Fitting an antibody Fv to PERMA_0362

How does an antibody cover greasy side chains, satisfy backbone hydrogen bonds and accommodate charged groups all at once? The UPF0102 protein PERMA_0362 from Persephonella marina poses this problem at a site built from helix, strands and loops. Every structure and outcome here is computed, with no affinity measurement behind it.

The target sequence: MFSWIKGKEGEDKAVEYLRNSGYRILERNFRSRFGEIDIIAEDNGTIVIVEVRSKGSTGYGYPEESIDHKKVRKIIKTAQFYLLKRDIKGKQVRFDIISIVNNNIFHIKNAFDLDY

The starting Fv: VH: EVQLVESGAEVKKPGSSVKVSCKASGDTSGISILSWVRQAPGQGLEWMGGIFISSGRTNYAQKFQGRVTITADESTSTAYMELSSLRSEDTAVYYCARLFWYTPYDDGPLTVKDVWGQGTTVTVSS VL: QSALTQPASVSGSLGQSVTISCTGSSSEVENLDGVSWYQQHPGKAPNLMIYDNIRASGVSNRFSGSKSGNTASLTISGLQAEDEADYYCSSKDKNNRRVFGGGTKLTVL

A model of the two together, with the target as the first chain:
């Protein structure tokens, strides 16, 4: 059964969820020659790089699905560019996924920390 | 800074179980993945499994599926690894570990660092 | 047997360079992507040196990683006595499970 929020609506829901969770939104849809980051936020001084996933573009967006290493590499490079461009120093960085399935939000913190 | 402190060494008999704890201290905000790696004497590193602490979701190496249970208590920033049906070949040092990212002051815009527990020696003998 | 194959040992002289290889040897790790390298001195926990193509915090630029096809390499230039250690490569299999290579003992002559 097909039930999901199209890209912009899904991203808007993710932003609303993050704000309601106490995050500060720094930037949306930041682009570089290496790729794009959907949402960049701050959680208690930690910079949070957020990838928003919606059902219907890649199948199910459940937390235990494998993460494409090529996508992770692009996000890391784009994050490096963002951090350099905004001169952000001395902060922890976290890579999160927000999956939206049937208006249900699943927030996976440190989703790209795949070495362990 | 974050430190991982494991519980003390254990001596166990075959057939019993062992439960090793790993407590995170310091700035624990953002800790959400913890992995367990073991190393038998004179042998290489062996990944056992990991846990997303906030959700409780786990992923185990096939070799240990059915014998290992990894849990976490988010309120105390502590993870646990329990290995059952112990055999002599389970004699090893057991490590917890995690990896985190940050923006350094001097060495570019983004870098990574791992943090390991000190290791827990488990000896299985009759 | 590990799905990642490393030589059991390599050696090099002070000031020279060595390369440690890591080859995917099963269908589960055939196309190495996201290879990490760890150093371990005797009696100590391992320490991350390279995460994919990113040098870990505090790691000398004498350490570099590269990949060609199904083989990743760690190159250590300007060998120093403290480089004598065991080195492990690591990658994710297609089921998102971490796999380590068998390890390589580096001897500095």

Numbering runs sequentially along each chain. Antibody residues are marked VH or VL, and unmarked residues belong to the target. Each mutant is made from the parent, the best design so far, and compared with it.

Tyrosine in place of VH Trp101, in CDR-H3, probably gives a poorer predicted binder. The tryptophan lies against the target's Ile76, Val93 and Phe95 and pairs its backbone with Val93. Tyrosine only grazes Asp113 and Leu114, and the pose shifts. The smaller, more polar ring may suit this hydrophobic patch less well. The parent stays.

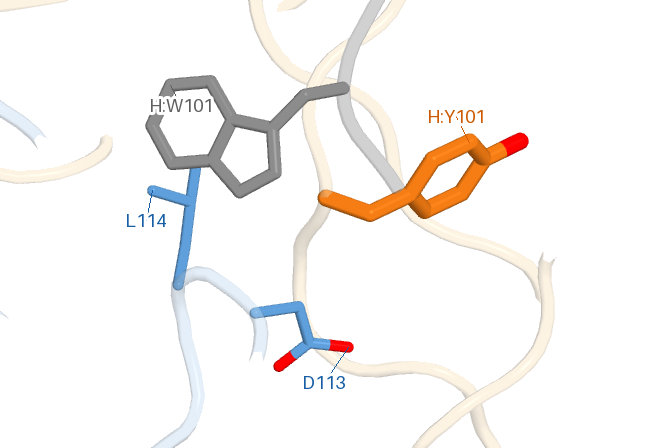
Tyrosine (orange) in place of VH Trp101 (gray) near target Asp113 and Leu114 (blue), with the old binder laid onto the new pose. Each close-up shows one of several predicted models, with close polar atoms joined by dashes; only those that persist from model to model count as bonds in the text.

With lysine in place of VL Ser36 in CDR-L1 and tyrosine in place of VL Arg98 in CDR-L3, the mutant probably ranks worse. Lysine turns serine's hydrogen bond to Asp115 into a salt bridge, while tyrosine gives up arginine's bridge to that residue and lies along Leu114, Asp115 and Tyr116. VL Asp52 also loses its bridge to Arg73. The new ion pair may not repay these losses, and neither mutation is kept.

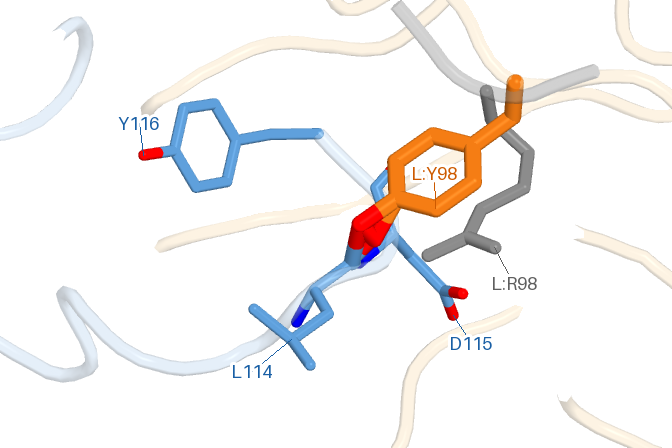
Tyrosine in place of VL Arg98, with target Leu114, Asp115 and Tyr116.

Proline in place of VH Trp101 together with valine in place of VH Thr103, both in CDR-H3, is predicted to be neutral. The tryptophan's hydrophobic contacts vanish, as do threonine's packing against Leu83, Ile88 and Lys89 and its hydrogen bonds to Gly90 and Lys91. Neither new residue finds a lasting partner. The pose shifts and hydrogen bonds form elsewhere, but the contacts do not really explain why so much loss is tolerated. The parent is unchanged.

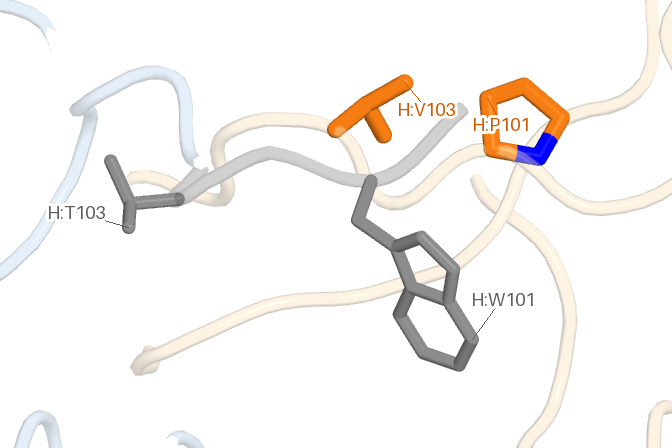
Proline in place of VH Trp101 and valine in place of VH Thr103, with the old binder laid onto the new pose.

Valine in place of VH Thr103, now with glutamate in place of VH Tyr105, is predicted to stabilize the complex. Valine lacks threonine's hydroxyl and its hydrogen bonds, but preserves the backbone pairing with Gly90 and Lys91 and still meets Leu83 and Lys89. Glutamate rests on Gly90 as tyrosine did, and VH Tyr102 gains contact with Gly90 and Lys91. A methyl group may suit the neighborhood of Leu83, though the two effects cannot be separated. This mutant becomes the parent.

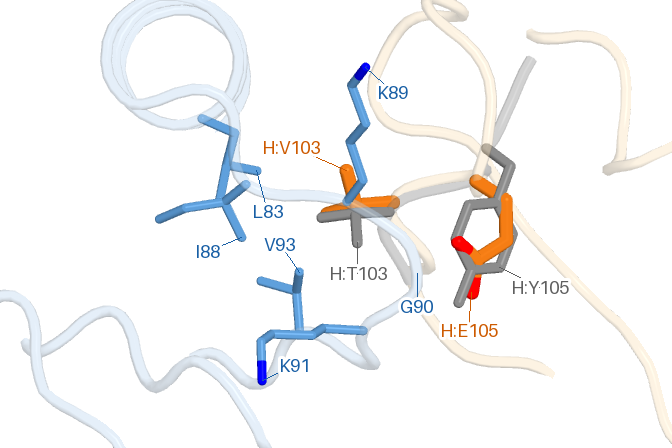
Valine in place of VH Thr103 and glutamate in place of VH Tyr105, with target Leu83, Lys89, Gly90 and Lys91.

Proline in place of VH Trp101 plus arginine in place of VH Leu110, also in CDR-H3, is predicted to destabilize the complex greatly. In the parent, the tryptophan covers its patch, now including Leu114, and the leucine covers Leu83 and Val93. The mutant cannot be placed reliably, so its contacts are unknown. Removing a large ring while bringing charge to a nonpolar surface is a plausible cause, and the pair is dropped.

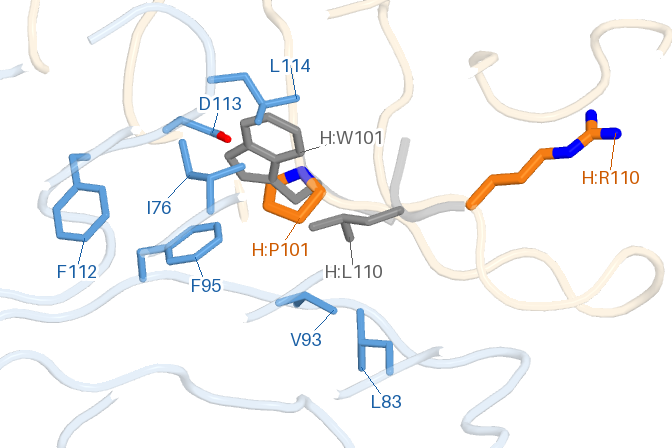
Proline in place of VH Trp101 and arginine in place of VH Leu110, with target Ile76, Leu83, Val93, Phe95 and Leu114.

A mutant with threonine in place of VH Ser32, in CDR-H1, and leucine in place of VH Trp101 ranks far worse. Threonine retains the hydrogen bond to Asp113's neighbor in the loop, Asn110, and also touches Asp113 itself. Leucine keeps the backbone pairing with Val93, but both it and VH Leu110 stop packing against that residue. Thinner hydrophobic cover may be the cost, although this pair cannot assign blame. The parent stands.

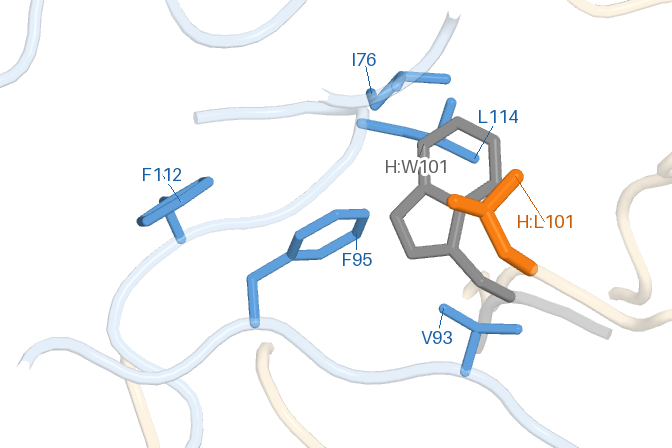
Leucine in place of VH Trp101, with target Ile76, Val93, Phe95 and Leu114.

Leucine in place of VH Phe100 and tyrosine in place of VH Glu105 leave the ranking about level. These CDR-H3 positions touch the same partners as before, Gln92 and Gly90 respectively, which suggests that neither is very selective. The mutations are not carried forward.

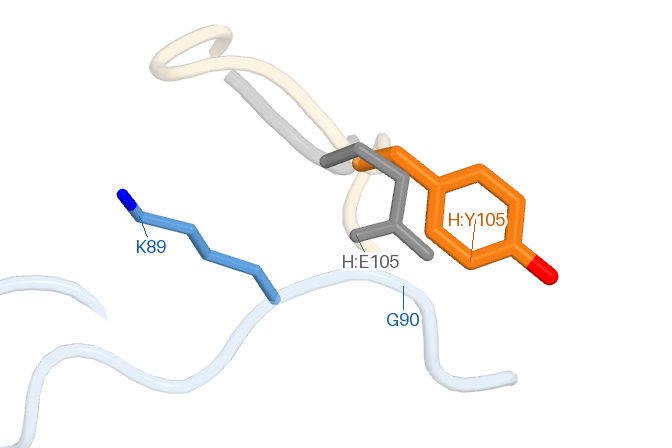
Tyrosine in place of VH Glu105, with target Lys89 and Gly90.

Glutamate in place of VH Pro109, in CDR-H3, makes a better predicted binder. Both residues merely brush Gln80 on the target helix, so the local contacts do not explain the gain. Elsewhere, VH Ser29 gains hydrogen bonds to the backbone of Asp43 and Asn44, and VH Asp107 leaves the like-charged Asp87 while losing a salt bridge to Lys89. Releasing proline's constraint may let the loop settle differently. This is the new parent.

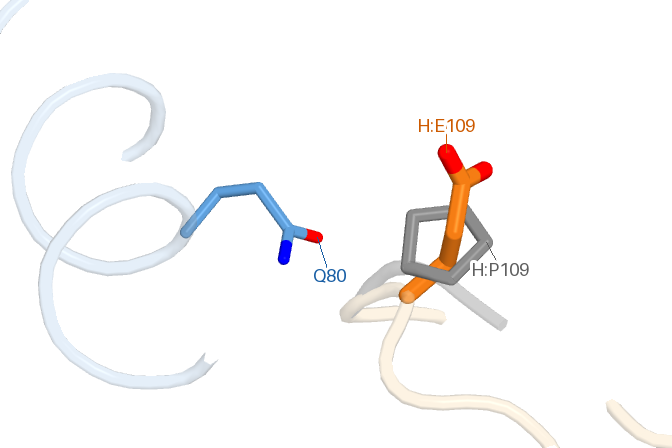
Glutamate in place of VH Pro109, with target Gln80.

Glycine in place of VH Phe100 is predicted to be neutral. The ring's contact with Gln92 disappears, leaving only a glancing approach to Leu114. Since a whole side chain can go, it probably contributes little, though new hydrogen bonds elsewhere may compensate. The parent keeps phenylalanine.

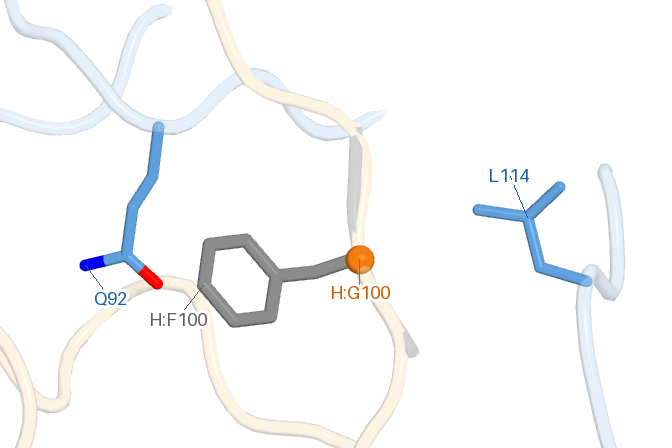
Glycine in place of VH Phe100, with target Gln92 and Leu114.

Histidine in place of VH Glu109, with isoleucine in place of the framework residue VL Tyr51, ranks about the same as the parent. Histidine stays at the fringe, near Gln80 and Leu84. Isoleucine still leans on Leu114 but cannot make tyrosine's hydrogen bond to its backbone, which appears dispensable in this combination. Neither is adopted.

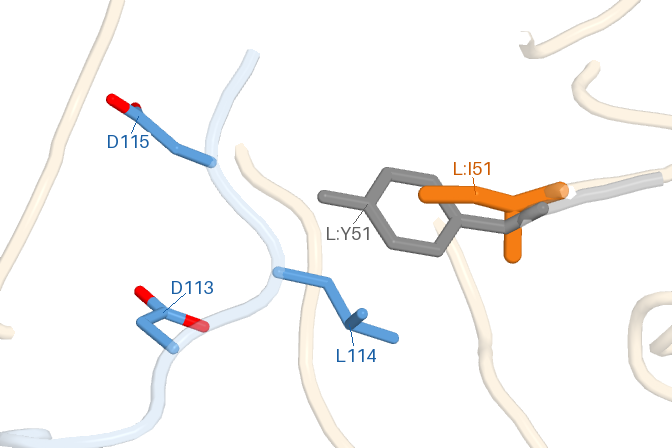
Isoleucine in place of VL Tyr51, with target Asp113, Leu114 and Asp115.

Leucine in place of VH Trp101, this time alone, is inferior by the score. Leucine reaches the same Ile76, Val93, Phe95 and Leu114 and keeps the backbone pairing, while VH Ser29 loses its bonds to Asp43 and Asn44. Having the same neighbors need not mean fitting equally well: in this pose the broad indole probably fills the patch more completely. Tryptophan stays.

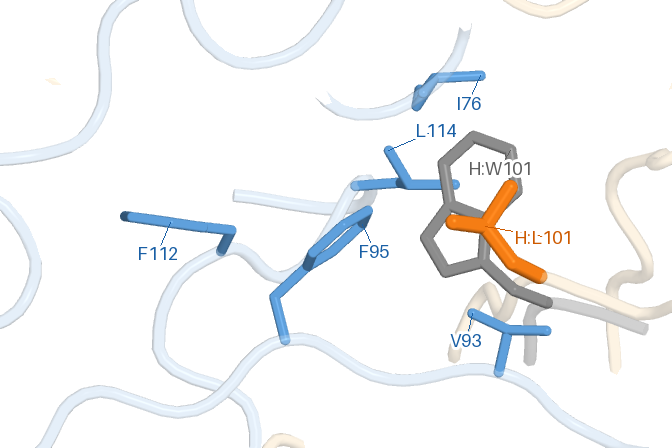
Leucine in place of VH Trp101, among target Ile76, Val93, Phe95, Phe112 and Leu114.

Methionine in place of VH Arg57, in CDR-H2, makes little difference to the ranking. A salt bridge to Glu64 gives way to packing against Tyr62. Ion pairs must pay for shedding water, so a nonpolar contact may be a fair exchange. The parent retains arginine.

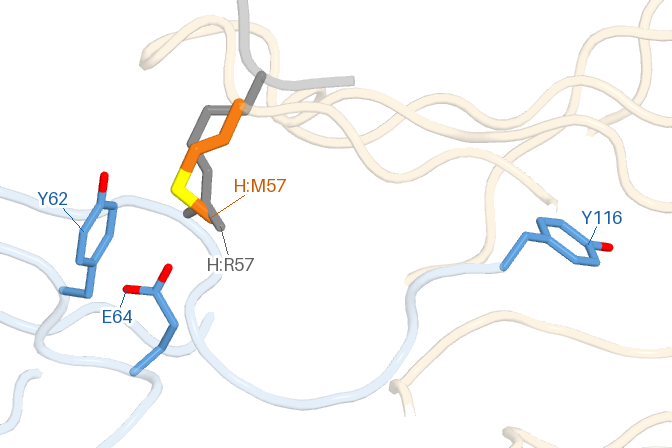
Methionine in place of VH Arg57, with target Tyr62, Glu64 and Tyr116.

Threonine in place of VH Val103 combined with proline in place of VH Leu110 is predicted to be strongly deleterious. Threonine adds side-chain hydrogen bonds to the backbone of Ile88, Gly90 and Lys91. Proline touches Leu83 and Leu84 but lacks leucine's contact with Val93 and its backbone hydrogen bond to Gln80, and the pose shifts. Proline's short ring and missing amide hydrogen make it a suspect, though it is not tested alone. Both are discarded.

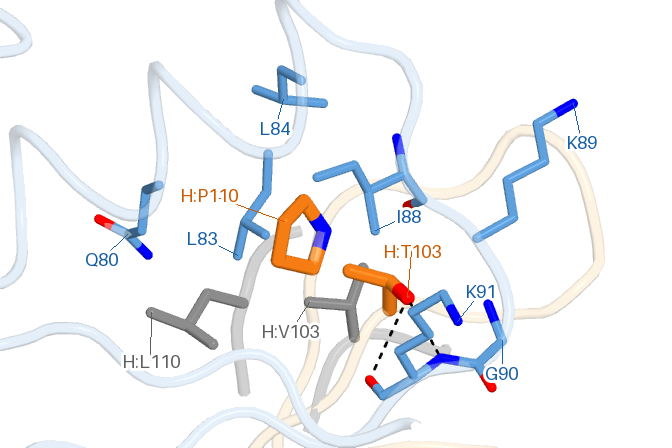
Threonine in place of VH Val103 and proline in place of VH Leu110, with target Gln80, Leu83, Leu84 and Ile88 to Lys91.

With lysine in place of VH Ile33, in CDR-H1, the mutant ranks level with the parent. Lysine preserves the contact with Asp113 and adds a salt bridge to Asp115. The charges match, but the cost of desolvating them may cancel the benefit, and the mutation is not kept.

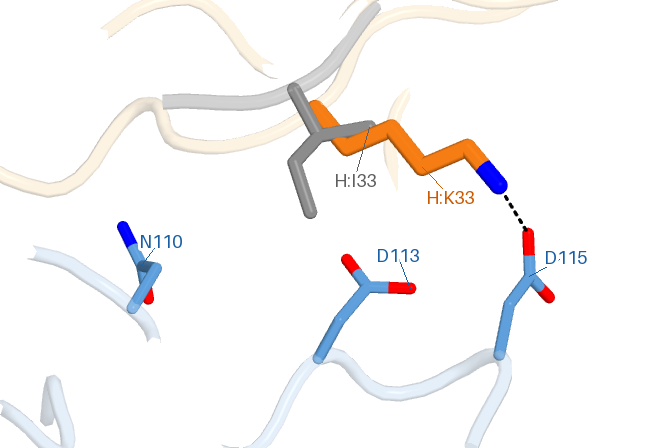
Lysine in place of VH Ile33, with target Asn110, Asp113 and Asp115.

Leucine in place of both VH Phe52, in CDR-H2, and VH Trp101 yields a much poorer predicted binder. VH Leu52 meets Glu64 and Ile108 where phenylalanine met Tyr116, and VH Leu101 falls short of Ile76. The drop exceeds that for VH Leu101 alone in the same parent, suggesting that losing the second ring adds to the damage. The parent remains.

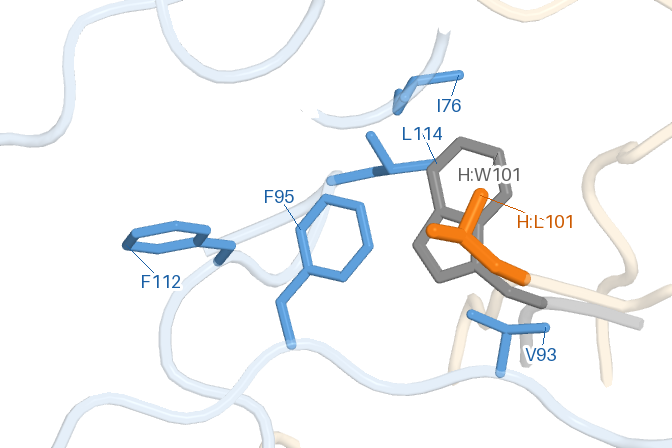
Leucine in place of VH Trp101, beside target Ile76, Val93, Phe95 and Leu114.

Arginine in place of VH Ile33, with aspartate in place of VH Pro104 in CDR-H3, is predicted to be slightly beneficial. Where isoleucine simply touched Asp113, arginine forms salt bridges with Asp113 and Asp115. Aspartate loses proline's backbone bond to Gly90 and hardly engages the target, while the VH Asp106 backbone gains a bond to Lys89. The broad guanidinium may span the carboxylates better than lysine does, but the small gain belongs to the pair. Both are kept.

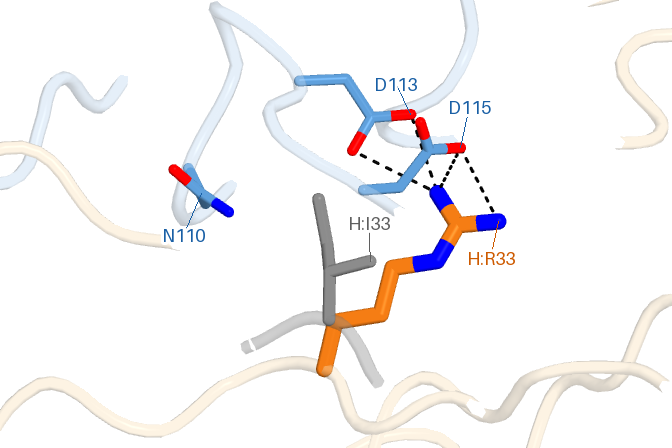
Arginine in place of VH Ile33, with target Asn110, Asp113 and Asp115.

This mutant is the best of the series and ranks far better than the start. It carries VH Arg33, VH Val103, VH Asp104, VH Glu105 and VH Glu109, with VL unchanged.

Its sequence: VH: EVQLVESGAEVKKPGSSVKVSCKASGDTSGISRLSWVRQAPGQGLEWMGGIFISSGRTNYAQKFQGRVTITADESTSTAYMELSSLRSEDTAVYYCARLFWYVDEDDGELTVKDVWGQGTTVTVSS VL: QSALTQPASVSGSLGQSVTISCTGSSSEVENLDGVSWYQQHPGKAPNLMIYDNIRASGVSNRFSGSKSGNTASLTISGLQAEDEADYYCSSKDKNNRRVFGGGTKLTVL

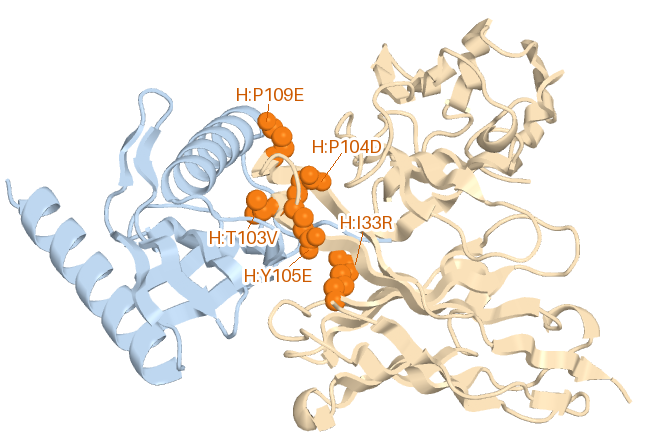
The whole final complex, with the target pale blue, the binder pale orange and the side chains that differ from the start as orange spheres.

For this target, the predictions favor a CDR-H3 that combines hydrophobic cover with backbone pairing. VH Trp101 spreads over Ile76, Val93, Phe95 and Leu114, VH Leu110 covers Leu83 and Val93, and the small, branched VH Val103 sits by Leu83 while its backbone pairs with Gly90 and Lys91. At the target's acidic tail, the favored design offers positive charge through VH Arg33 and VL Arg98, and surrounds Tyr116 with framework aromatics such as VH Trp47 and VL Tyr38, which are not varied here. VH positions 57, 100 and 105 appear permissive, and VH position 109 does better with glutamate than with proline.

The predictions argue against shrinking VH Trp101, which is tolerated only in a double mutant with a shifted pose. They also caution against arginine or proline at VH position 110 and leucine at VH position 52, though that evidence comes from paired mutations. An added salt bridge is not enough in itself to improve predicted binding, so charge is best adjusted with the hydrophobic contacts left intact.